Substitutions in a nanobody designed against Encephalitozoon glutaredoxin

The target was the thioltransferase glutaredoxin from Encephalitozoon.

Target sequence: MKGGELEKALDRSENLMVSKDGCPFCKDASEILKSWKIEFACIKNTENERLSKEIEREYGFSTFPKIFLKGKFVGGASDLKEYVKKKEFLDAFGSGRE

Starting nanobody (both chains numbered sequentially): QVQLQESGGGLVQAGGSLRLSCAASRSIGSIYSMNWYRQPPGMQRELVATITIFGRTNYADSVKGRFTISRDRARNTVYLQMNSLKPEDTGVYYCNADLGSVVPGIESQYWGQGTQVTVSS

The two are predicted to dock like this:
């Protein structure tokens, strides 16, 4: 069955990182998410290559990590660094810091 | 790249019912939210109903209790059941897919062409 890997992954966890071995950006992103106490699933490209290709096809995003938070596509590590400054993110995750 | 096709609009008397359908070109299970908007004559487009990827629904106050959004993942279709229709429900109804991307430069919103709903008194 082509497609549907993203649906399955998001059904299991609304917060998801698709990563690659030896990727410092993936480590950076993981540390950011942990600092906000966000639980997330991490799936390596080698564990589910179809998922990685599906995200690349659907979002035009070819690099790692590929990050979803509460089902929204956030992008990679640099995108995540900017997103955590946004009102939308703070509204969704900021209350846990008080 | 989501193509959306609405159907089910038409002319109906007040108190009547219609069911709108929106067929999507890709799996709706991976689309962050599917939404119905409407544009009354001479007015701005307004959100009517939302169903998220997780199945949560929300409605505009003006339609609560009368309209129901639902989805069929197997058919990649979202529905809007409209009961107890009123003349003020008249407008063009648009299906909307929100991929939920917050990445600059990635298109997140996709729209159908709309279907006319006319409620006569």
């Amino acid at each position: 069955m082509k497609g549907g890997e993203l649906e399955k992954a998001l059904d299991r966890s609304e917060n998801l990182m698709v990563s690659k071995d030896g990727c410092p950006f993936c480590k950076d992103a993981s540390e950011i998410l942990k600092s906000w106490k966000i639980e997330f699933a991490c799936i390596k490209n080698t564990e589910n290559e179809r998922l990685s290709k599906e995200i690349e096809r659907e979002y035009g995003f070819s690099t790692f990590p590929k990050i979803f938070l509460k089902g929204k596509f956030v992008g990679g590590a640099s995108d995540l660094k900017e997103y955590v400054k946004k009102k939308e993110f703070l509204d969704a995750f900021g209350s846990g810091r008080e | 790249q989501v193509q959306l096709q609405e159907s089910g609009g038409g002319l109906v008397q007040a108190g009547g019912s219609l069911r709108l359908s929106c067929a999507a070109s890709r799996s709706i299970g991976s689309i962050y939210s599917m939404n119905w908007y409407r544009q009354p004559p001479g007015m701005q487009r307004e959100l009517v109903a939302t169903i998220t990827i997780f199945g949560r629904t929300n409605y505009a106050d003006s339609v609560k209790g009368r309209f129901t959004i639902s989805r069929d993942r197997a058919r990649n279709t979202v529905y809007l059941q409209m009961n107890s229709l009123k003349p003020e429900d008249t407008g063009v109804y648009y299906c909307n897919a929100d991929l939920g991307s917050v990445v600059p430069g990635i298109e997140s919103q996709y729209w159908g062409q709309g279907t006319q709903v006319t409620v006569s008194s």

All structures were computational predictions, and all outcomes were calculated from their interfaces rather than measured.

Trial 1 introduced Y32W+I53R+F54Y. On the target, Gly71 and Lys72 had met binder Tyr32, Leu10 had grazed Ile53, and Glu14, Lys70 and Gly71 had met Phe54. The predicted interaction benefited, and the variant became the template for further substitutions. Trp32 kept the same partners, and Tyr54 hydrogen-bonded to the target's Gly71 backbone. Arg53 lay against target Leu10, bonded to the Glu7 backbone and formed a salt bridge with Asp11, plausibly suiting this acidic helix, although its contribution was not isolated.

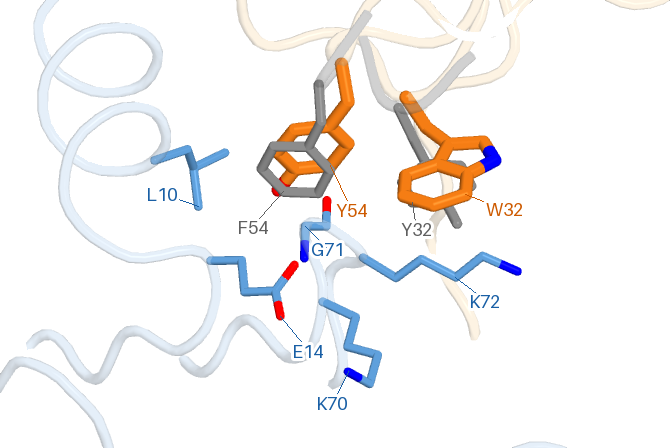
F54Y and Y32W, with old side chains gray and new ones orange, beside target Glu14, Lys70, Gly71 and Lys72 in blue. Throughout, dashed lines are the polar contacts of just the one model drawn; some don't hold up in repeat predictions, and the text doesn't count them.

Trial 2 made S101G, removing a CDR3 side chain that rested on target Tyr59 and Phe73. Scored against the target, the variant showed a large loss in predicted affinity. Gly101 only brushed Phe73, and binder Val103 and Ile106 also lost packing, suggesting that serine supported the surrounding loop.

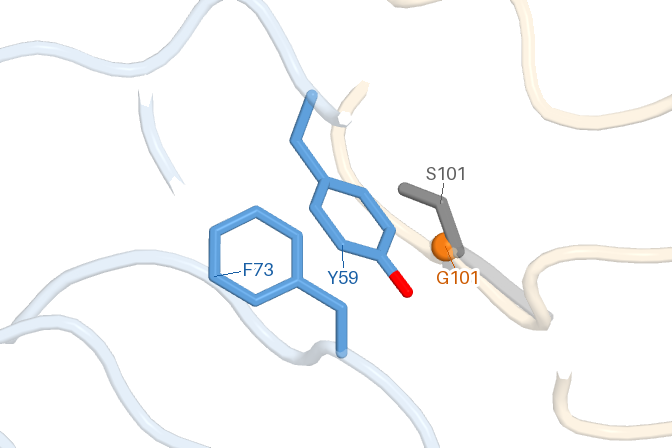
S101G beside target Tyr59 and Phe73.

Trial 3 tested V102I, where valine contacted target Val74 and Tyr83 and shared a backbone hydrogen bond with Phe73. The variant was predicted to be about as good a binder as the template, which was retained. Isoleucine preserved these contacts, its extra carbon apparently adding little.

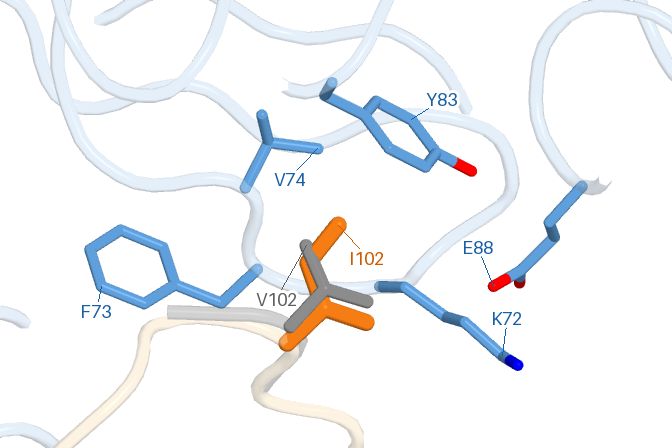
V102I beside target Phe73, Val74 and Tyr83.

Trial 4 made S27A in CDR1, where serine hydrogen-bonded to target Glu7. The substitution stabilized the modelled complex and was carried forward. Ala27 formed a backbone bond with target Lys2, and binder Tyr54 gained a bond to target Glu14, so the benefit may have come from small rearrangements.

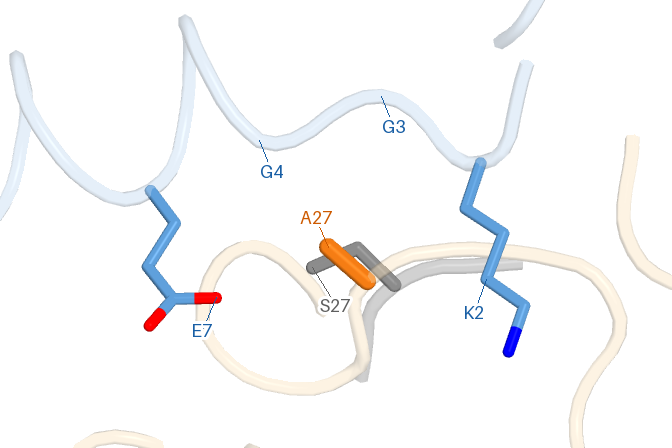
S27A beside target Lys2 and Glu7.

Trial 5 combined R26I+A27D+R53K. Binder Arg26 and Arg53 had formed salt bridges with target Glu58 and Asp11, while Ala27 bonded to target Lys2. Judged against the template, the set conferred greatly diminished predicted binding. No reliable pose emerged; removing a positive charge and adding a negative one near target glutamates may have contributed.

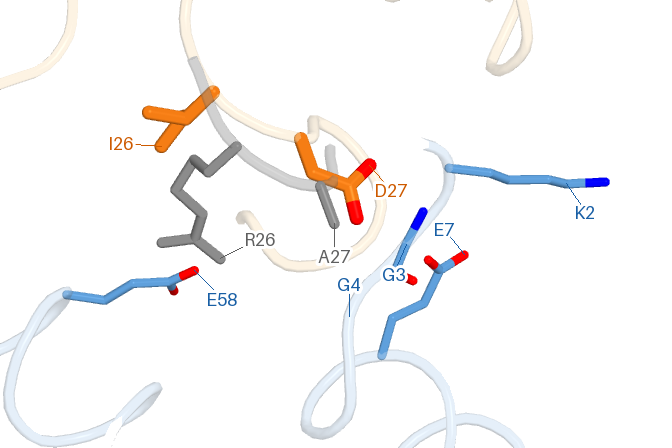
A27D and R26I with target Lys2, Glu7 and Glu58.

Trial 6 tested A27Y+R53W+V103K, replacing residues that touched, respectively, the target's Lys2, its acidic helix, and its Phe73 and Val74. The computed binding verdict was strongly unfavorable. The nanobody could not be placed with confidence, possibly because a salt bridge was removed and a charge faced a hydrophobic patch.

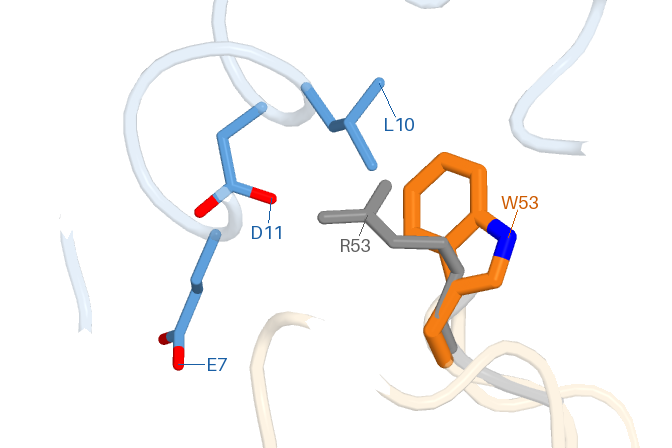
R53W, laid onto the earlier pose, with target Glu7, Leu10 and Asp11.

Trial 7 introduced W32L+G100K+I106L. Trp32 had lain on target Gly71 and Lys72, Gly100 had bonded to the target's Phe73 backbone, and Ile106 had contacted target Tyr59 and Phe73. The predicted interaction suffered badly. The nanobody shifted, neither leucine held a stable contact, and Lys100 merely grazed target Tyr59. Lost backbone pairing and packing were both plausible causes.

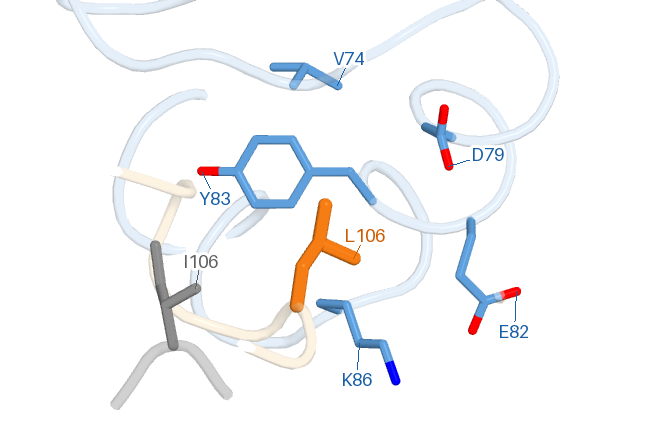
I106L, with the old binder laid onto the new pose, near target Val74, Asp79 and Tyr83.

Trial 8 made A27S+G29R+S101A. The backbones of Ala27 and Gly29 had bonded to target Lys2 and Glu7, and Ser101 had touched target Tyr59 and Phe73. The variant registered a loss in computed affinity. Arg29 leaned on Glu7 and Ala101 retained Tyr59, but both hydrogen bonds and the Phe73 contact disappeared, probably outweighing the new packing.

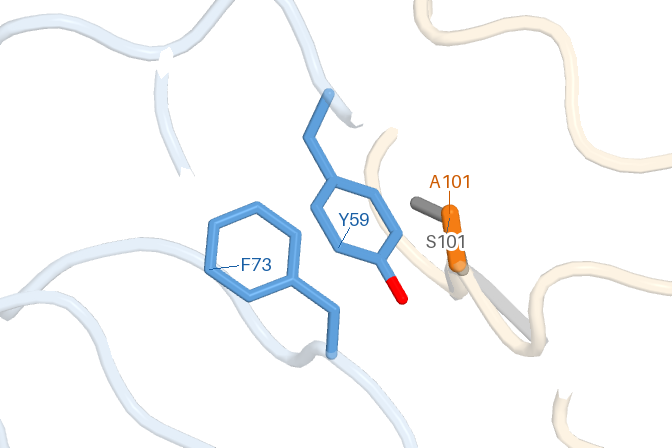
S101A beside target Tyr59 and Phe73.

Trial 9 combined S30R+R53L+V102I. Ser30 had sat against target Leu6 and Glu7, Arg53 had paired with target Asp11, and Val102 had contacted target Val74 and Tyr83. The variant was predicted to be a far worse binder than the template, and its placement was uncertain. Since V102I alone had been neutral, the substitutions facing the helix were the likelier cause.

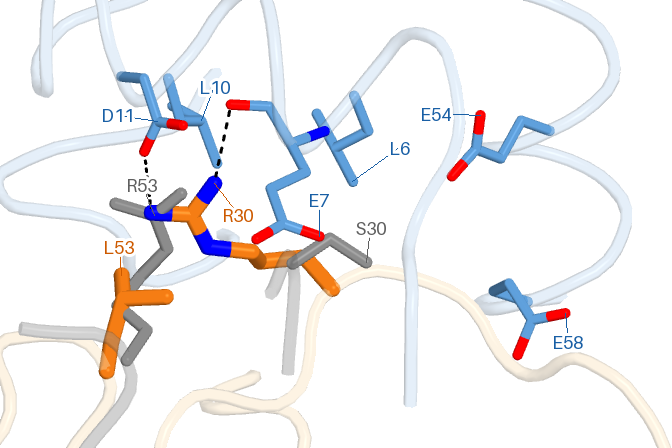
S30R and R53L with target Leu6, Glu7, Leu10 and Asp11.

Trial 10 tested A27S+I31F+W32Y. Ala27 had bonded to target Lys2, Ile31 had no consistent partner, and Trp32 had covered target Gly71 and Lys72. The outcome was a more stable modelled complex, which became the template. Tyr32 kept those contacts, while Ser27 and Phe31 only brushed target Glu7 and Glu58. These contacts did not explain the gain, but new bonds from binder Arg53 and Tyr54 to the target's Leu10 backbone suggested better seating of CDR2.

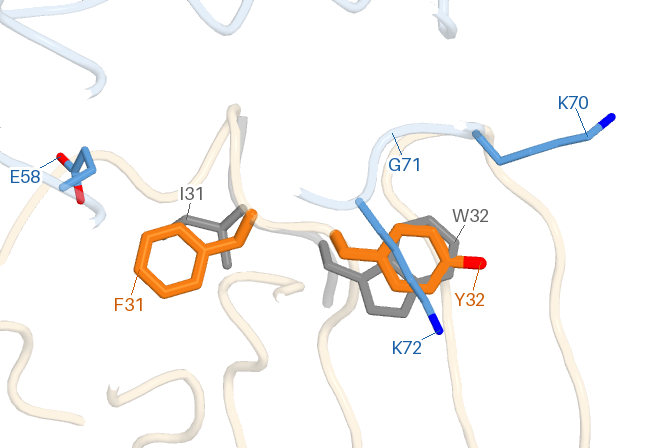
W32Y and I31F with target Glu58, Gly71 and Lys72.

Trial 11 made R53Y, replacing the arginine that engaged target Glu7, Leu10 and Asp11. Relative to the template, it conferred much weaker predicted binding. Tyrosine rested on target Leu10 and Gly71 without the salt bridge or the bonds to the helix backbone, implying that packing could not replace arginine's polar contacts.

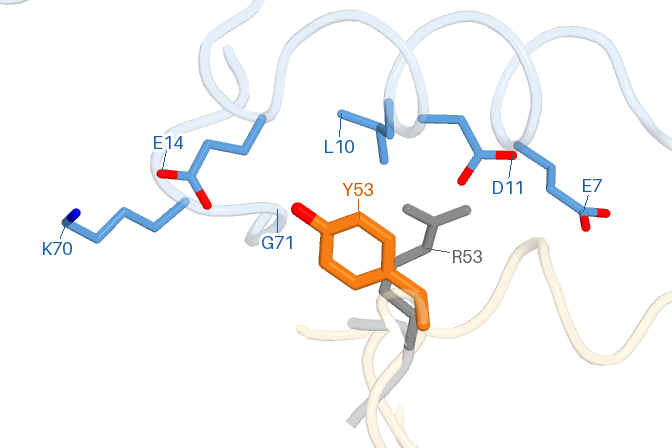
R53Y with target Glu7, Leu10, Asp11 and Gly71.

Trial 12 introduced L99D, where leucine lay across target Glu58 and Tyr59. The verdict on predicted binding was strongly unfavorable. Asp99 kept the contacts with Tyr59 but not Glu58, and binder Gly100 lost its backbone bond to target Phe73. Repulsion from Glu58 may have displaced the loop.

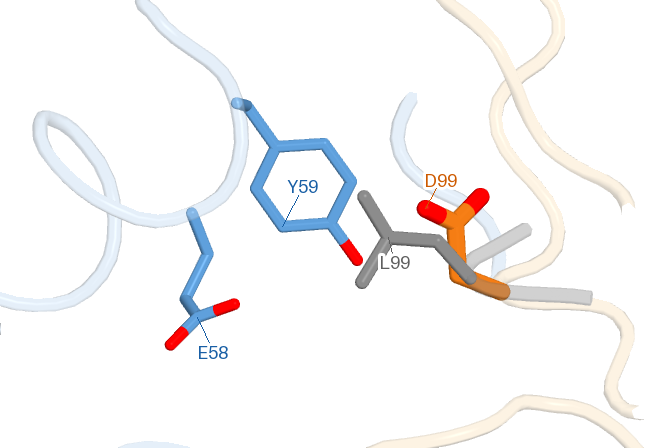
L99D beside target Glu58 and Tyr59.

Trial 13 combined Y54E+S101G+V102I. Tyr54 had contacted target Leu10, Glu14 and Gly71, Ser101 target Tyr59, and Val102 target Phe73, Val74 and Tyr83. The modelled interaction suffered severely. Ile102 kept its partners, but Glu54 put a negative charge beside target Glu14 and Gly101 made only slight contact. Repulsion probably compounded the penalty seen with S101G alone.

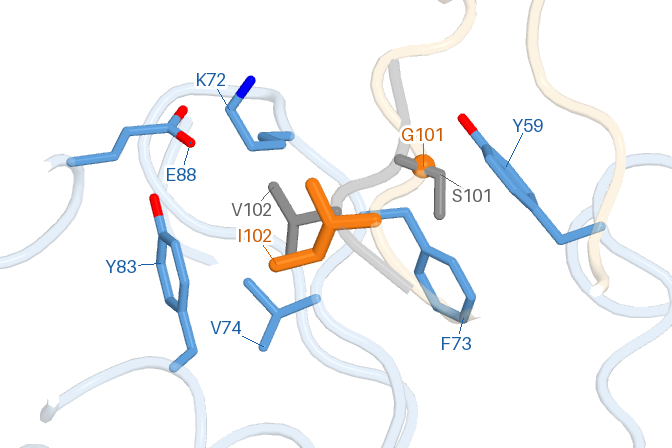
V102I and S101G with target Tyr59, Phe73, Val74 and Tyr83.

Trial 14 tested F31Y+R53F+Y54W. Phe31 had grazed target Glu58, while Arg53 and Tyr54 both bonded to the target's Leu10 backbone. Scoring showed a large drop in predicted affinity. Tyr31 remained peripheral, Phe53 lay on the helix, and Trp54 covered target Glu14, Lys70 and Gly71. The hydrogen bonds and the Asp11 salt bridge were gone, likely for too little in return.

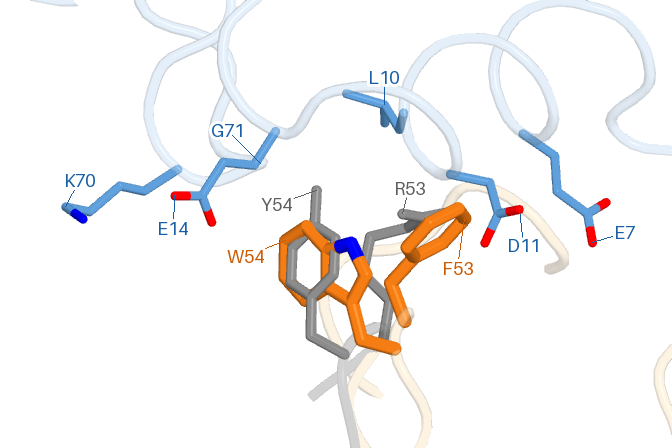
Y54W and R53F with target Leu10, Asp11, Glu14 and Gly71.

Trial 15 made S27H+G29K+G100F. Ser27 and Gly29 had lightly touched target Glu7, and Gly100 had paired with the target's Phe73 backbone. The variant was expected to bind far worse than the template. No dependable pose was found; the glycine positions may have lacked room for large side chains.

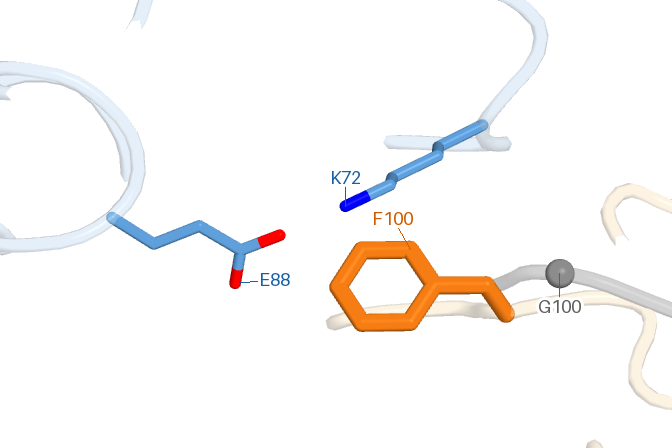
G100F with target Lys72 and Glu88.

Trial 16 introduced L99K at the leucine that contacted target Glu58 and Tyr59. It left the predicted stability of the complex roughly unchanged, and the template was kept. Lysine gained a salt bridge and a hydrogen bond with Glu58, perhaps offset by packing lost at binder Ser30 and Ser101.

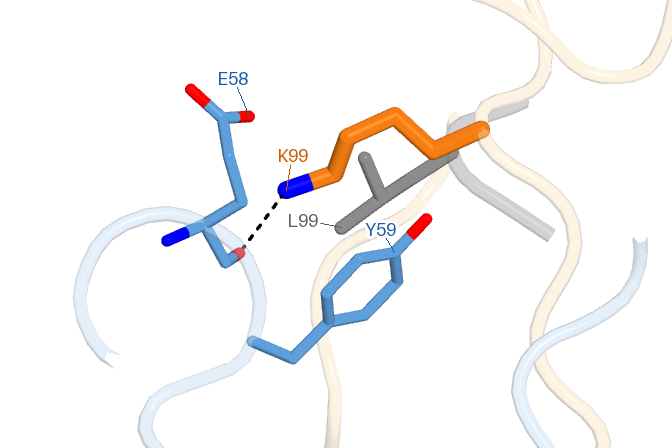
L99K beside target Glu58 and Tyr59.

Trial 17 combined S30R+R53N+I106G. Ser30 and Arg53 had engaged the target's acidic helix, and Ile106 its Tyr59 and Phe73. Against the template, the set conferred sharply reduced predicted binding. The pose was unresolved, possibly because both contact regions were disturbed together.

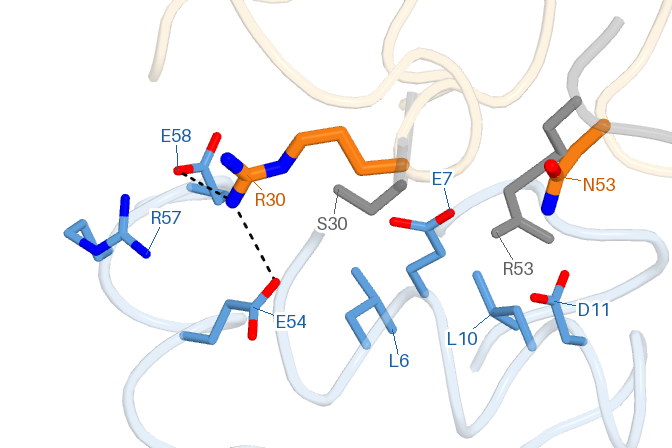
S30R and R53N with target Leu6, Glu7, Leu10 and Asp11.

The best design came from trial 10 and was predicted to bind far better than the start, with a confidently modelled interface. Because positions 27 and 32 had reverted, its net substitutions were I31F+I53R+F54Y.

Final sequence: QVQLQESGGGLVQAGGSLRLSCAASRSIGSFYSMNWYRQPPGMQRELVATITRYGRTNYADSVKGRFTISRDRARNTVYLQMNSLKPEDTGVYYCNADLGSVVPGIESQYWGQGTQVTVSS

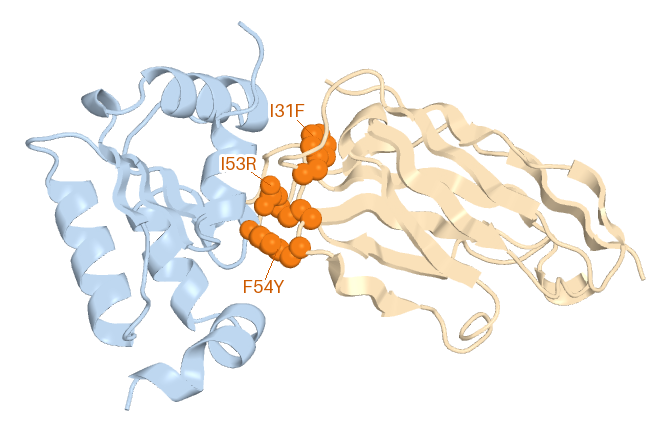
The final complex, with the target pale blue, the binder pale orange and side chains differing from the start as orange spheres.

Overall, the predictions favored positive charge opposite the target's acidic helices: binder Arg53 at Asp11, framework Arg73 at Glu7 and Asp11, and binder Arg26 at Glu58. They also favored aromatic residues at binder positions 32 and 54 around target Gly71, with Tyr54 adding a hydrogen bond. In CDR3, the preferred design paired the Gly100 and Val102 backbones with target Phe73, kept Ser101, and set hydrophobic Val102, Val103 and Ile106 on the surface formed by target Tyr59, Phe73, Val74 and Tyr83. Binder position 99 accepted leucine or lysine, and 102 valine or isoleucine.

The predictions disfavored tyrosine at binder position 53, aspartate at 99 and glycine at 101. Other replacements of Arg53, glutamate at 54 and large side chains at 29, 30 or 100 also appeared best avoided, although these were tested only in combination.